Antibody replacements against a SPIN-DOC-like zinc-finger protein

The target was a SPIN-DOC-like zinc-finger domain-containing protein from Bilateria, possibly just one domain of it, with this sequence: MVLSKRRKVDTEGRIFQERWKNNYFFWEVGGKPVCLICSQQVAVAKEYNIKRHYETHAEKYGEYTGQLRTQKLNELASSLQKQQAVFSKCRDTHEG

Its site was mostly helical. R19, N23, Y24 and K51 contributed one part, the glutamates E55, E59 and E63 formed an acidic stretch, and a short loop carried T65 and G66.

The starting binder was an antibody Fv: VH: QVQLVQSGAEVKKPGASVKVSCKASGYDFTLSQMHWVRQAPGQGLEWIGKILTRRGRTHFNQKFEDRATLTVDRSTSTVYMELSSLRSEDTAVYYCAKNLVLSMGYWGQGTTVTVSS VL: DIQMTQSPSSLSASVGDRVTITCRTSGNIDSNLAWYQQKPGKAPKLLIYNADILQDAVPSRFSGSGSGTDYTLTISSLQPEDFATYYCQHTYNYAFTFGGGTKVEIK

Predicted structure:
Amino acid sequence: MVLSKRRKVDTEGRIFQERWKNNYFFWEVGGKPVCLICSQQVAVAKEYNIKRHYETHAEKYGEYTGQLRTQKLNELASSLQKQQAVFSKCRDTHEG
Amino acid sequence: QVQLVQSGAEVKKPGASVKVSCKASGYDFTLSQMHWVRQAPGQGLEWIGKILTRRGRTHFNQKFEDRATLTVDRSTSTVYMELSSLRSEDTAVYYCAKNLVLSMGYWGQGTTVTVSS
Amino acid sequence: DIQMTQSPSSLSASVGDRVTITCRTSGNIDSNLAWYQQKPGKAPKLLIYNADILQDAVPSRFSGSGSGTDYTLTISSLQPEDFATYYCQHTYNYAFTFGGGTKVEIK
Repeated sequence: MVLSKRRKVDTEGRIFQERWKNNYFFWEVGGKPVCLICSQQVAVAKEYNIKRHYETHAEKYGEYTGQLRTQKLNELASSLQKQQAVFSKCRDTHEG
Repeated sequence: QVQLVQSGAEVKKPGASVKVSCKASGYDFTLSQMHWVRQAPGQGLEWIGKILTRRGRTHFNQKFEDRATLTVDRSTSTVYMELSSLRSEDTAVYYCAKNLVLSMGYWGQGTTVTVSS
Repeated sequence: DIQMTQSPSSLSASVGDRVTITCRTSGNIDSNLAWYQQKPGKAPKLLIYNADILQDAVPSRFSGSGSGTDYTLTISSLQPEDFATYYCQHTYNYAFTFGGGTKVEIK
């Protein structure tokens, strides 16, 4: 049984964390964590869930390190924001 | 749950090659990267390289690029590391390790390779 | 290239001591740093990734801190099972680099 600090982290993980962007390629969209790689939402904003989802992409996206990772993050974020603008023009979003 | 099981100890002569296997279980093998790391007696950890298990692409520490080969058999969830032109300085424990984000989260038990005349 | 210096190379400590180990880099690594523990005859074990995130089942007496070029592993109250060698690790331009290690010995 592992105590105290892990429970505190779980509680605070209900709020989107800024470092999930570079660490896991996630973005906050409408208060929900969204994977920048595949556009899937993760239901609960907890680090375990975000990390677990990212690990399904890690084979390819683990290649982006240092500045290359930051550049890829910015590229994916720009692409998602453009995609969101298109879908918000009175069209339903993709079913999840 | 994640388990990495490596092949057994090897004794080789200088100039020979060695091929160490690492069989993975407990996760989707093709979603990961596999690292190889070695440790000579009394020394620190030294990264050899990694392989992307789906795409087969490899990256190496420049020191090993000319002698090391990494391959994957997806049907058996097994990664192989081959080191050629062995020298006594290659005597070490060789580890495979599965990625966790940009780190090495799960390690095999190690394979001792001894290179001696 | 980004150079990395781990210090100290060894230290002696008693059970209950606070232990601090550092890694410094020649350039900013954006908190892409991990810490490992290794006991004799065993594989390394991941303690901390992304500079300050504890791996599952790692005791809370271990903590990571730092940013930019300076990173620290702290053991708040050393236990008998913590006598081991500790390594930092970073990655840059596809390459992975370990620090030289810090051996923590019983005083």

Binder residues carry HC or LC for the heavy or light chain, unprefixed residues are the target's, and numbering is sequential along each chain. Every structure and outcome here was computed, and none was measured. Each candidate was made from, and compared with, the best design so far, called the template.

The first candidate carried LC Y92->N, replacing a tyrosine that lay against G66. It was predicted to weaken binding greatly, and no reliable complex emerged. Glycine leaves the backbone exposed to a flat ring, and a small amide probably could not cover that surface.

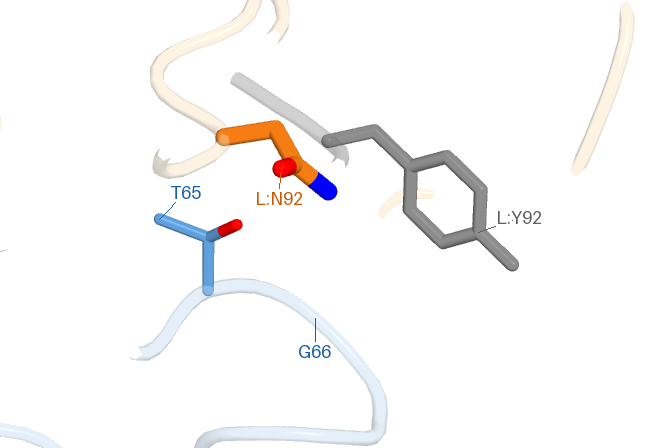
LC Y92->N laid onto the template's pose near T65 and G66, with the old side chain gray, the new one orange and target residues blue. Throughout, dashed lines are the polar contacts of just the one model drawn; only those that persist from model to model count as bonds in the text.

HC R55->Y replaced an arginine that touched E59 and K60, holding E59 by a salt bridge and a backbone hydrogen bond. The predicted loss was large, and the binder's placement became uncertain. Losing the charge pair presumably outweighed any relief of repulsion from K60.

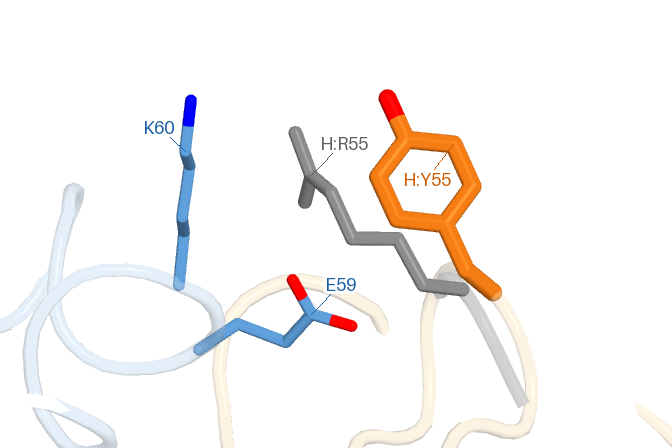
HC R55->Y laid onto the template's pose, with E59 and K60.

LC D56->L changed an aspartate with no steady target contact. This was expected to hurt. The binder adopted a different pose, with the leucine against K82 and Q83 and a hydrogen bond between its backbone and that of Q83. The added hydrophobic group may have encouraged a poorer arrangement, so new contacts alone were no sign of progress.

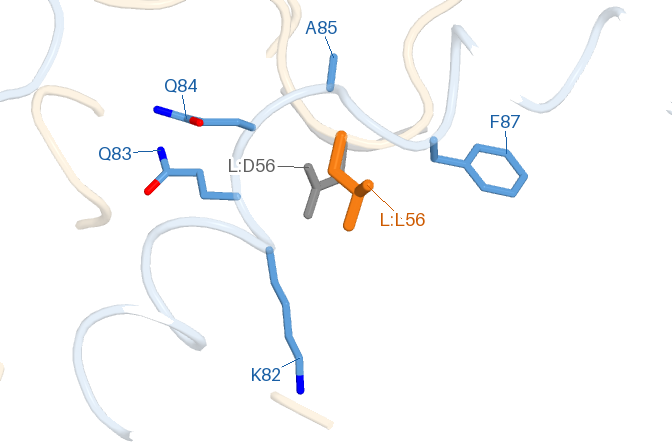
LC D56->L with the template laid onto the new pose, near K82, Q83, Q84, A85 and F87.

Next came HC L31->Y, where the leucine rested on T56 and shared a main-chain hydrogen bond with E59. It was predicted to be very harmful, and gave no dependable pose. The ring may have been too bulky where the two backbones came so close.

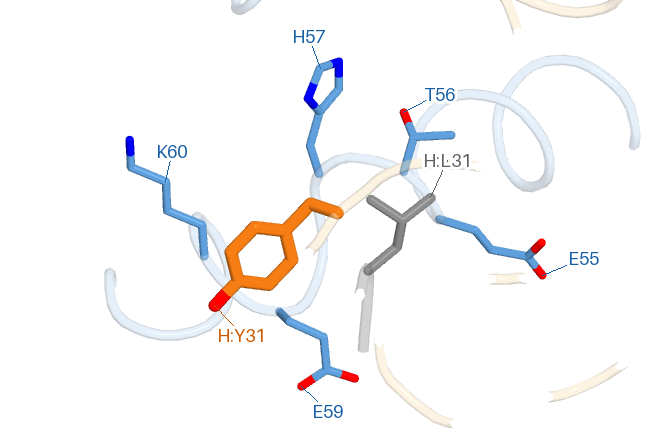
HC L31->Y with E55, T56, H57, E59 and K60.

Another candidate combined HC L31->I, LC I53->N and LC D56->N. The leucine had met T56 and E59, the isoleucine had touched E47, and the aspartate had no regular partner. Together they brought a large predicted loss. With no trustworthy complex and none of these replacements tested alone, the cause could not be assigned.

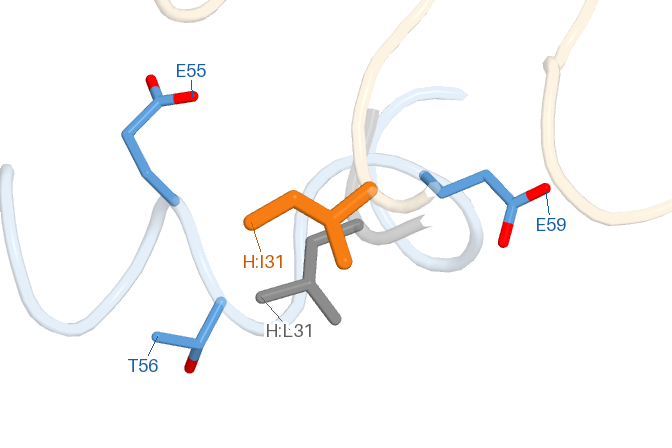
HC L31->I with E55, T56 and E59.

LC Y94->F removed the hydroxyl from a tyrosine that contacted E63 and L68 and made a backbone hydrogen bond to T65. This was expected to hurt badly, and the pose became unreliable. The contacts did not explain it, since phenylalanine keeps both ring and backbone.

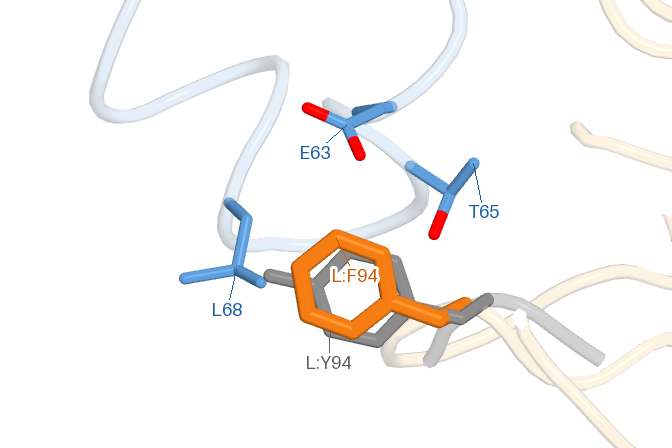
LC Y94->F with E63, T65 and L68.

HC K98->Y replaced the lysine that formed a salt bridge with E55. A large predicted loss followed, with no convincing placement of the binder. Tyrosine cannot balance the glutamate's charge, and its bulk may also have disturbed the base of CDR-H3.

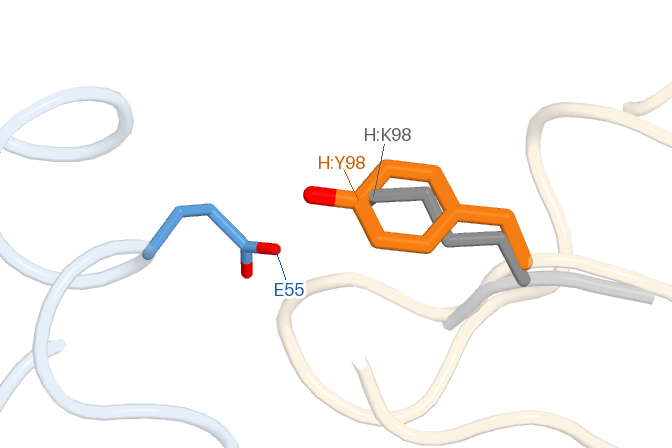
HC K98->Y laid onto the template's pose, with E55.

HC R57->S exchanged the salt-bridge partner of E63 for a short polar residue. It was predicted to weaken binding. The serine made no lasting contact, although E63 gained a hydrogen bond from HC Q33 and a salt bridge with HC K50. These substitutes apparently made up only part of the difference.

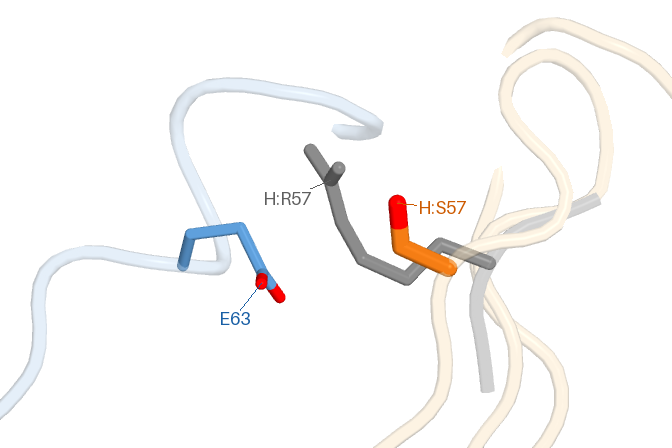
HC R57->S with E63.

In HC R54->Y, the outgoing arginine lay against E59 and bonded to it through its own backbone. The replacement was predicted to be harmful and left the pose uncertain. Even without a salt bridge, a flexible cation probably suited this acidic neighborhood better than a ring.

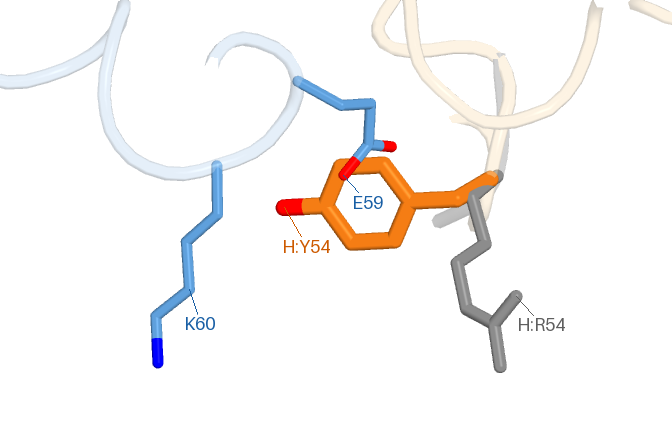
HC R54->Y laid onto the template's pose, with E59 and K60.

HC R55->T, HC L100->M and LC Y94->F were then made together. The arginine had engaged E59 and K60, the leucine K51, and the tyrosine E63, T65 and L68. The set was predicted to weaken binding sharply, and yielded no credible complex. LC Y94->F had done that alone, so little could be learned about the other two.

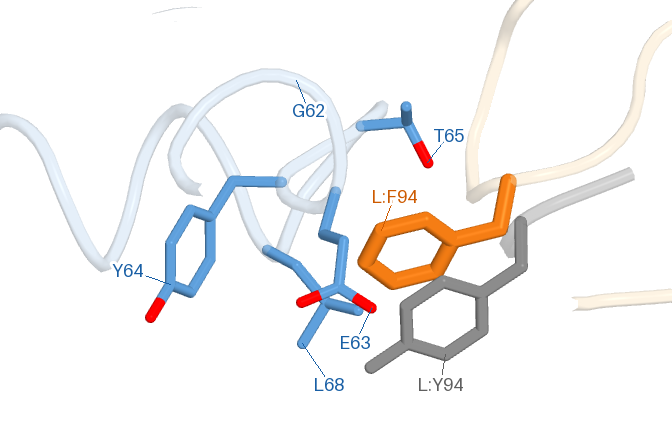
LC Y94->F in the combined candidate, laid onto the template's pose, with G62, E63, Y64, T65 and L68.

HC Q33->Y replaced a glutamine that hydrogen-bonded to the backbone of A58 and E59 and sat against E59 and G62. It was expected to hurt severely. No reliable pose remained, perhaps because tyrosine could neither fit so near the helix nor reproduce the amide's bonds.

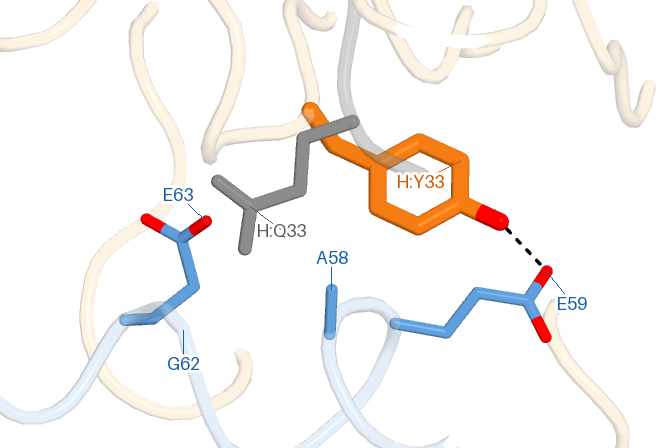
HC Q33->Y with A58, E59, G62 and E63.

LC Y49->H altered a framework tyrosine that leaned on K51 and hydrogen-bonded to it. This was predicted to be harmless but no better, so the starting design remained the template. The histidine only grazed Y24 and K51. Elsewhere, LC T91, LC N93 and LC Y94 lost contacts with T65, while LC Y92 gained backbone bonds to T65 and G66 and LC I53 reached R19. Gains and losses seemed to cancel.

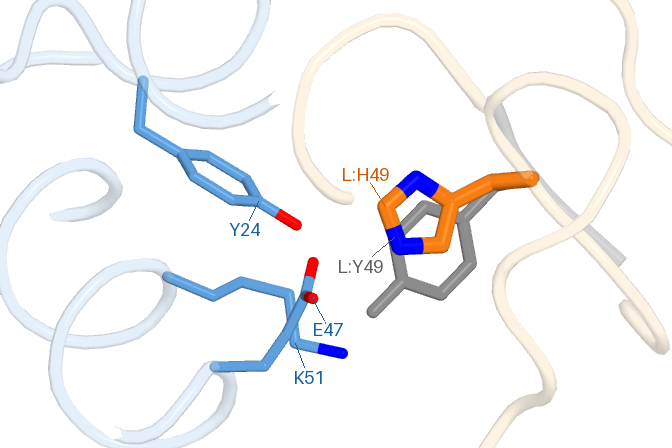
LC Y49->H with Y24, E47 and K51.

HC L31->K returned to the leucine beside T56 and E59. It was predicted to strengthen binding, and the candidate became the template. Lysine kept the T56 contact and the main-chain bond with E59. LC Y92 gained a hydrogen bond to Q67, while packing of HC R55 against E59 and HC V101 against Y54 was lost. No new salt bridge appeared, but a slender positive chain may have complemented the nearby glutamates while fitting where tyrosine could not.

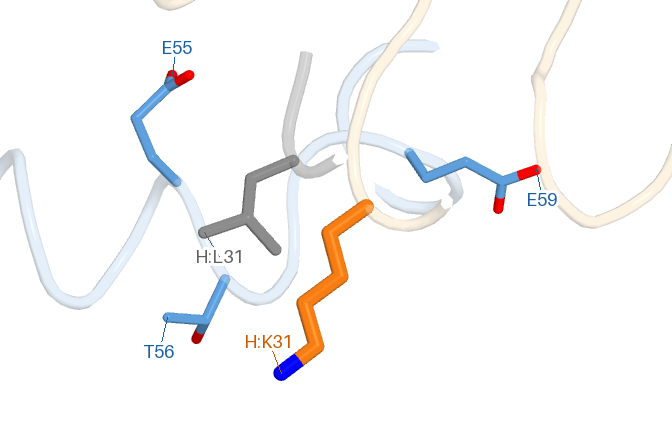
HC L31->K with E55, T56 and E59.

LC T91->V swapped a hydroxyl for a methyl on a residue touching T65. The result was a predicted loss. Valine still touched T65 and HC L100 gained contact with E55, but HC V101 came away from Y24 and K51, and HC K50 lost a bond to the G62 backbone. A change of polarity at nearly constant size had apparently shifted the neighboring heavy-chain loops.

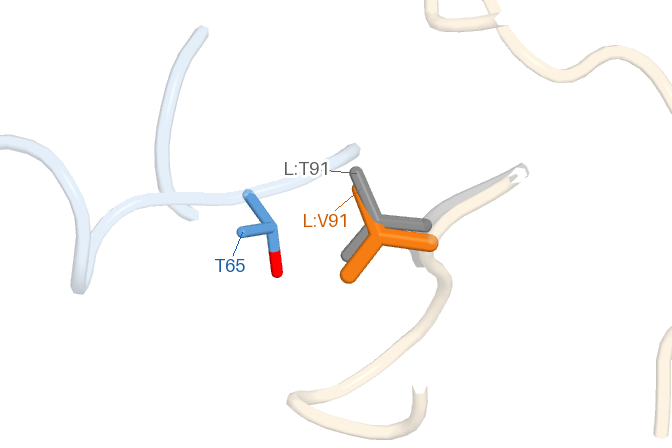
LC T91->V with T65.

HC N99->T replaced an asparagine that hydrogen-bonded to E55 in this template. It was expected to help and was carried forward. Threonine scarcely reached E55, but HC L102 gained contact with T65, and hydrogen bonds formed from LC Y49 to Y24 and LC N50 to N23. The LC D52 salt bridge with R19 went, as did packing of HC H59 against E63 and LC T91 against T65. The benefit probably came from this wider resettling.

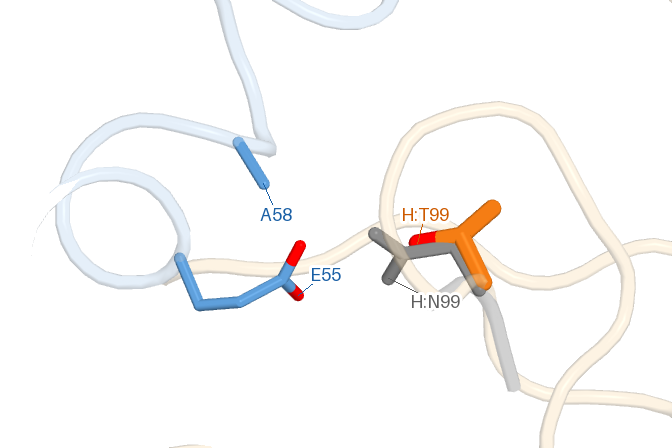
HC N99->T with E55 and A58.

HC L100->P changed a leucine that by then rested against E55. It was predicted to be very harmful, with no well-defined complex. Proline restricts the backbone and removes its amide hydrogen, which could have distorted CDR-H3.

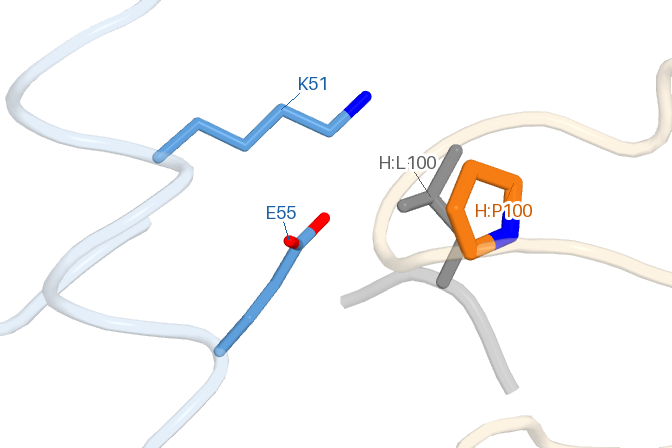
HC L100->P with K51 and E55.

HC L52->A, HC T99->N and LC N32->S came as a set. The leucine had contacted E59 and E63, the threonine had only brushed E55, and the light-chain asparagine had no steady partner. The combination was predicted to be helpful and became the template. Alanine touched only E59, the restored HC N99 bonded to E55 again, and the serine made no steady contact. HC R55 gained a bond to the E59 backbone, LC D52 recovered R19, and LC T91 recovered T65. Hydrogen bonds from HC H59 to E63, LC Y49 to Y24 and LC N50 to N23 were lost. The smaller alanine may have let CDR-H2 settle around E59, but no single replacement could be credited.

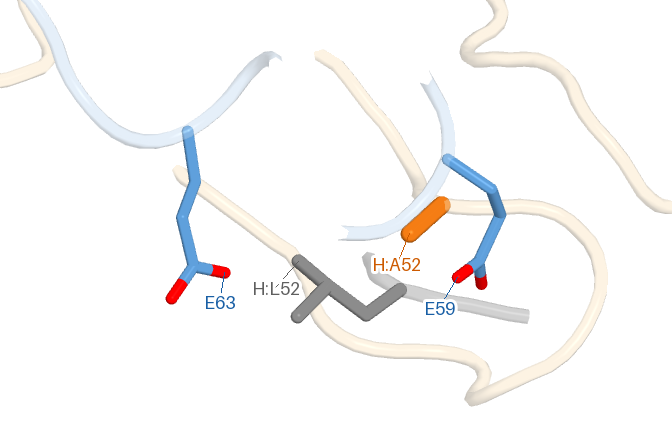
HC L52->A with E59 and E63.

That candidate was the best overall, with a confidently modelled interface and a large predicted gain over the start. Its net replacements were HC L31->K, HC L52->A and LC N32->S: VH: QVQLVQSGAEVKKPGASVKVSCKASGYDFTKSQMHWVRQAPGQGLEWIGKIATRRGRTHFNQKFEDRATLTVDRSTSTVYMELSSLRSEDTAVYYCAKNLVLSMGYWGQGTTVTVSS VL: DIQMTQSPSSLSASVGDRVTITCRTSGNIDSSLAWYQQKPGKAPKLLIYNADILQDAVPSRFSGSGSGTDYTLTISSLQPEDFATYYCQHTYNYAFTFGGGTKVEIK

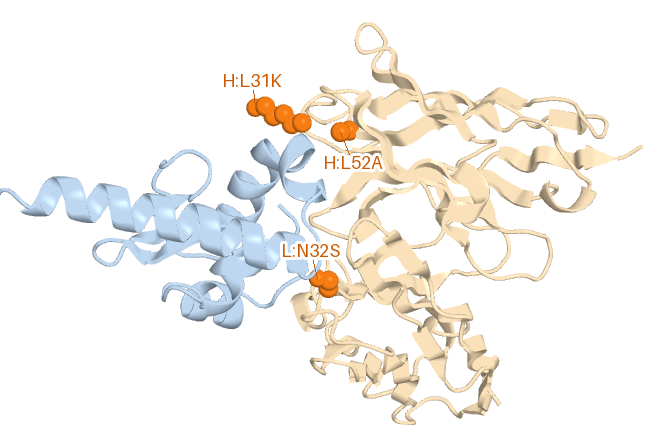
The final complex, with the target pale blue, the binder pale orange and side chains that differ from the start as orange spheres.

The predictions favored positive side chains facing the acidic stretch: HC K98 at E55, HC R55 at E59 and E63, and HC R57 at E63, supported by HC R54 and HC K31. They also favored the amide of HC Q33 against the helix backbone, and tyrosines LC Y92 and LC Y94 around the T65 loop, with polar LC T91 beside them. Hydrophobic HC V101 and HC L102 covered Y24, K51, G62 and R69, though neither was varied. There was latitude at LC 49, which accepted histidine, and at HC 99, where asparagine and threonine each appeared in an improved candidate, while alanine served at HC 52 in combination. The predictions argued against tyrosine at HC 31, 33, 54, 55 or 98, proline at HC 100, leucine at LC 56, and removing the hydroxyl from LC T91 or LC Y94.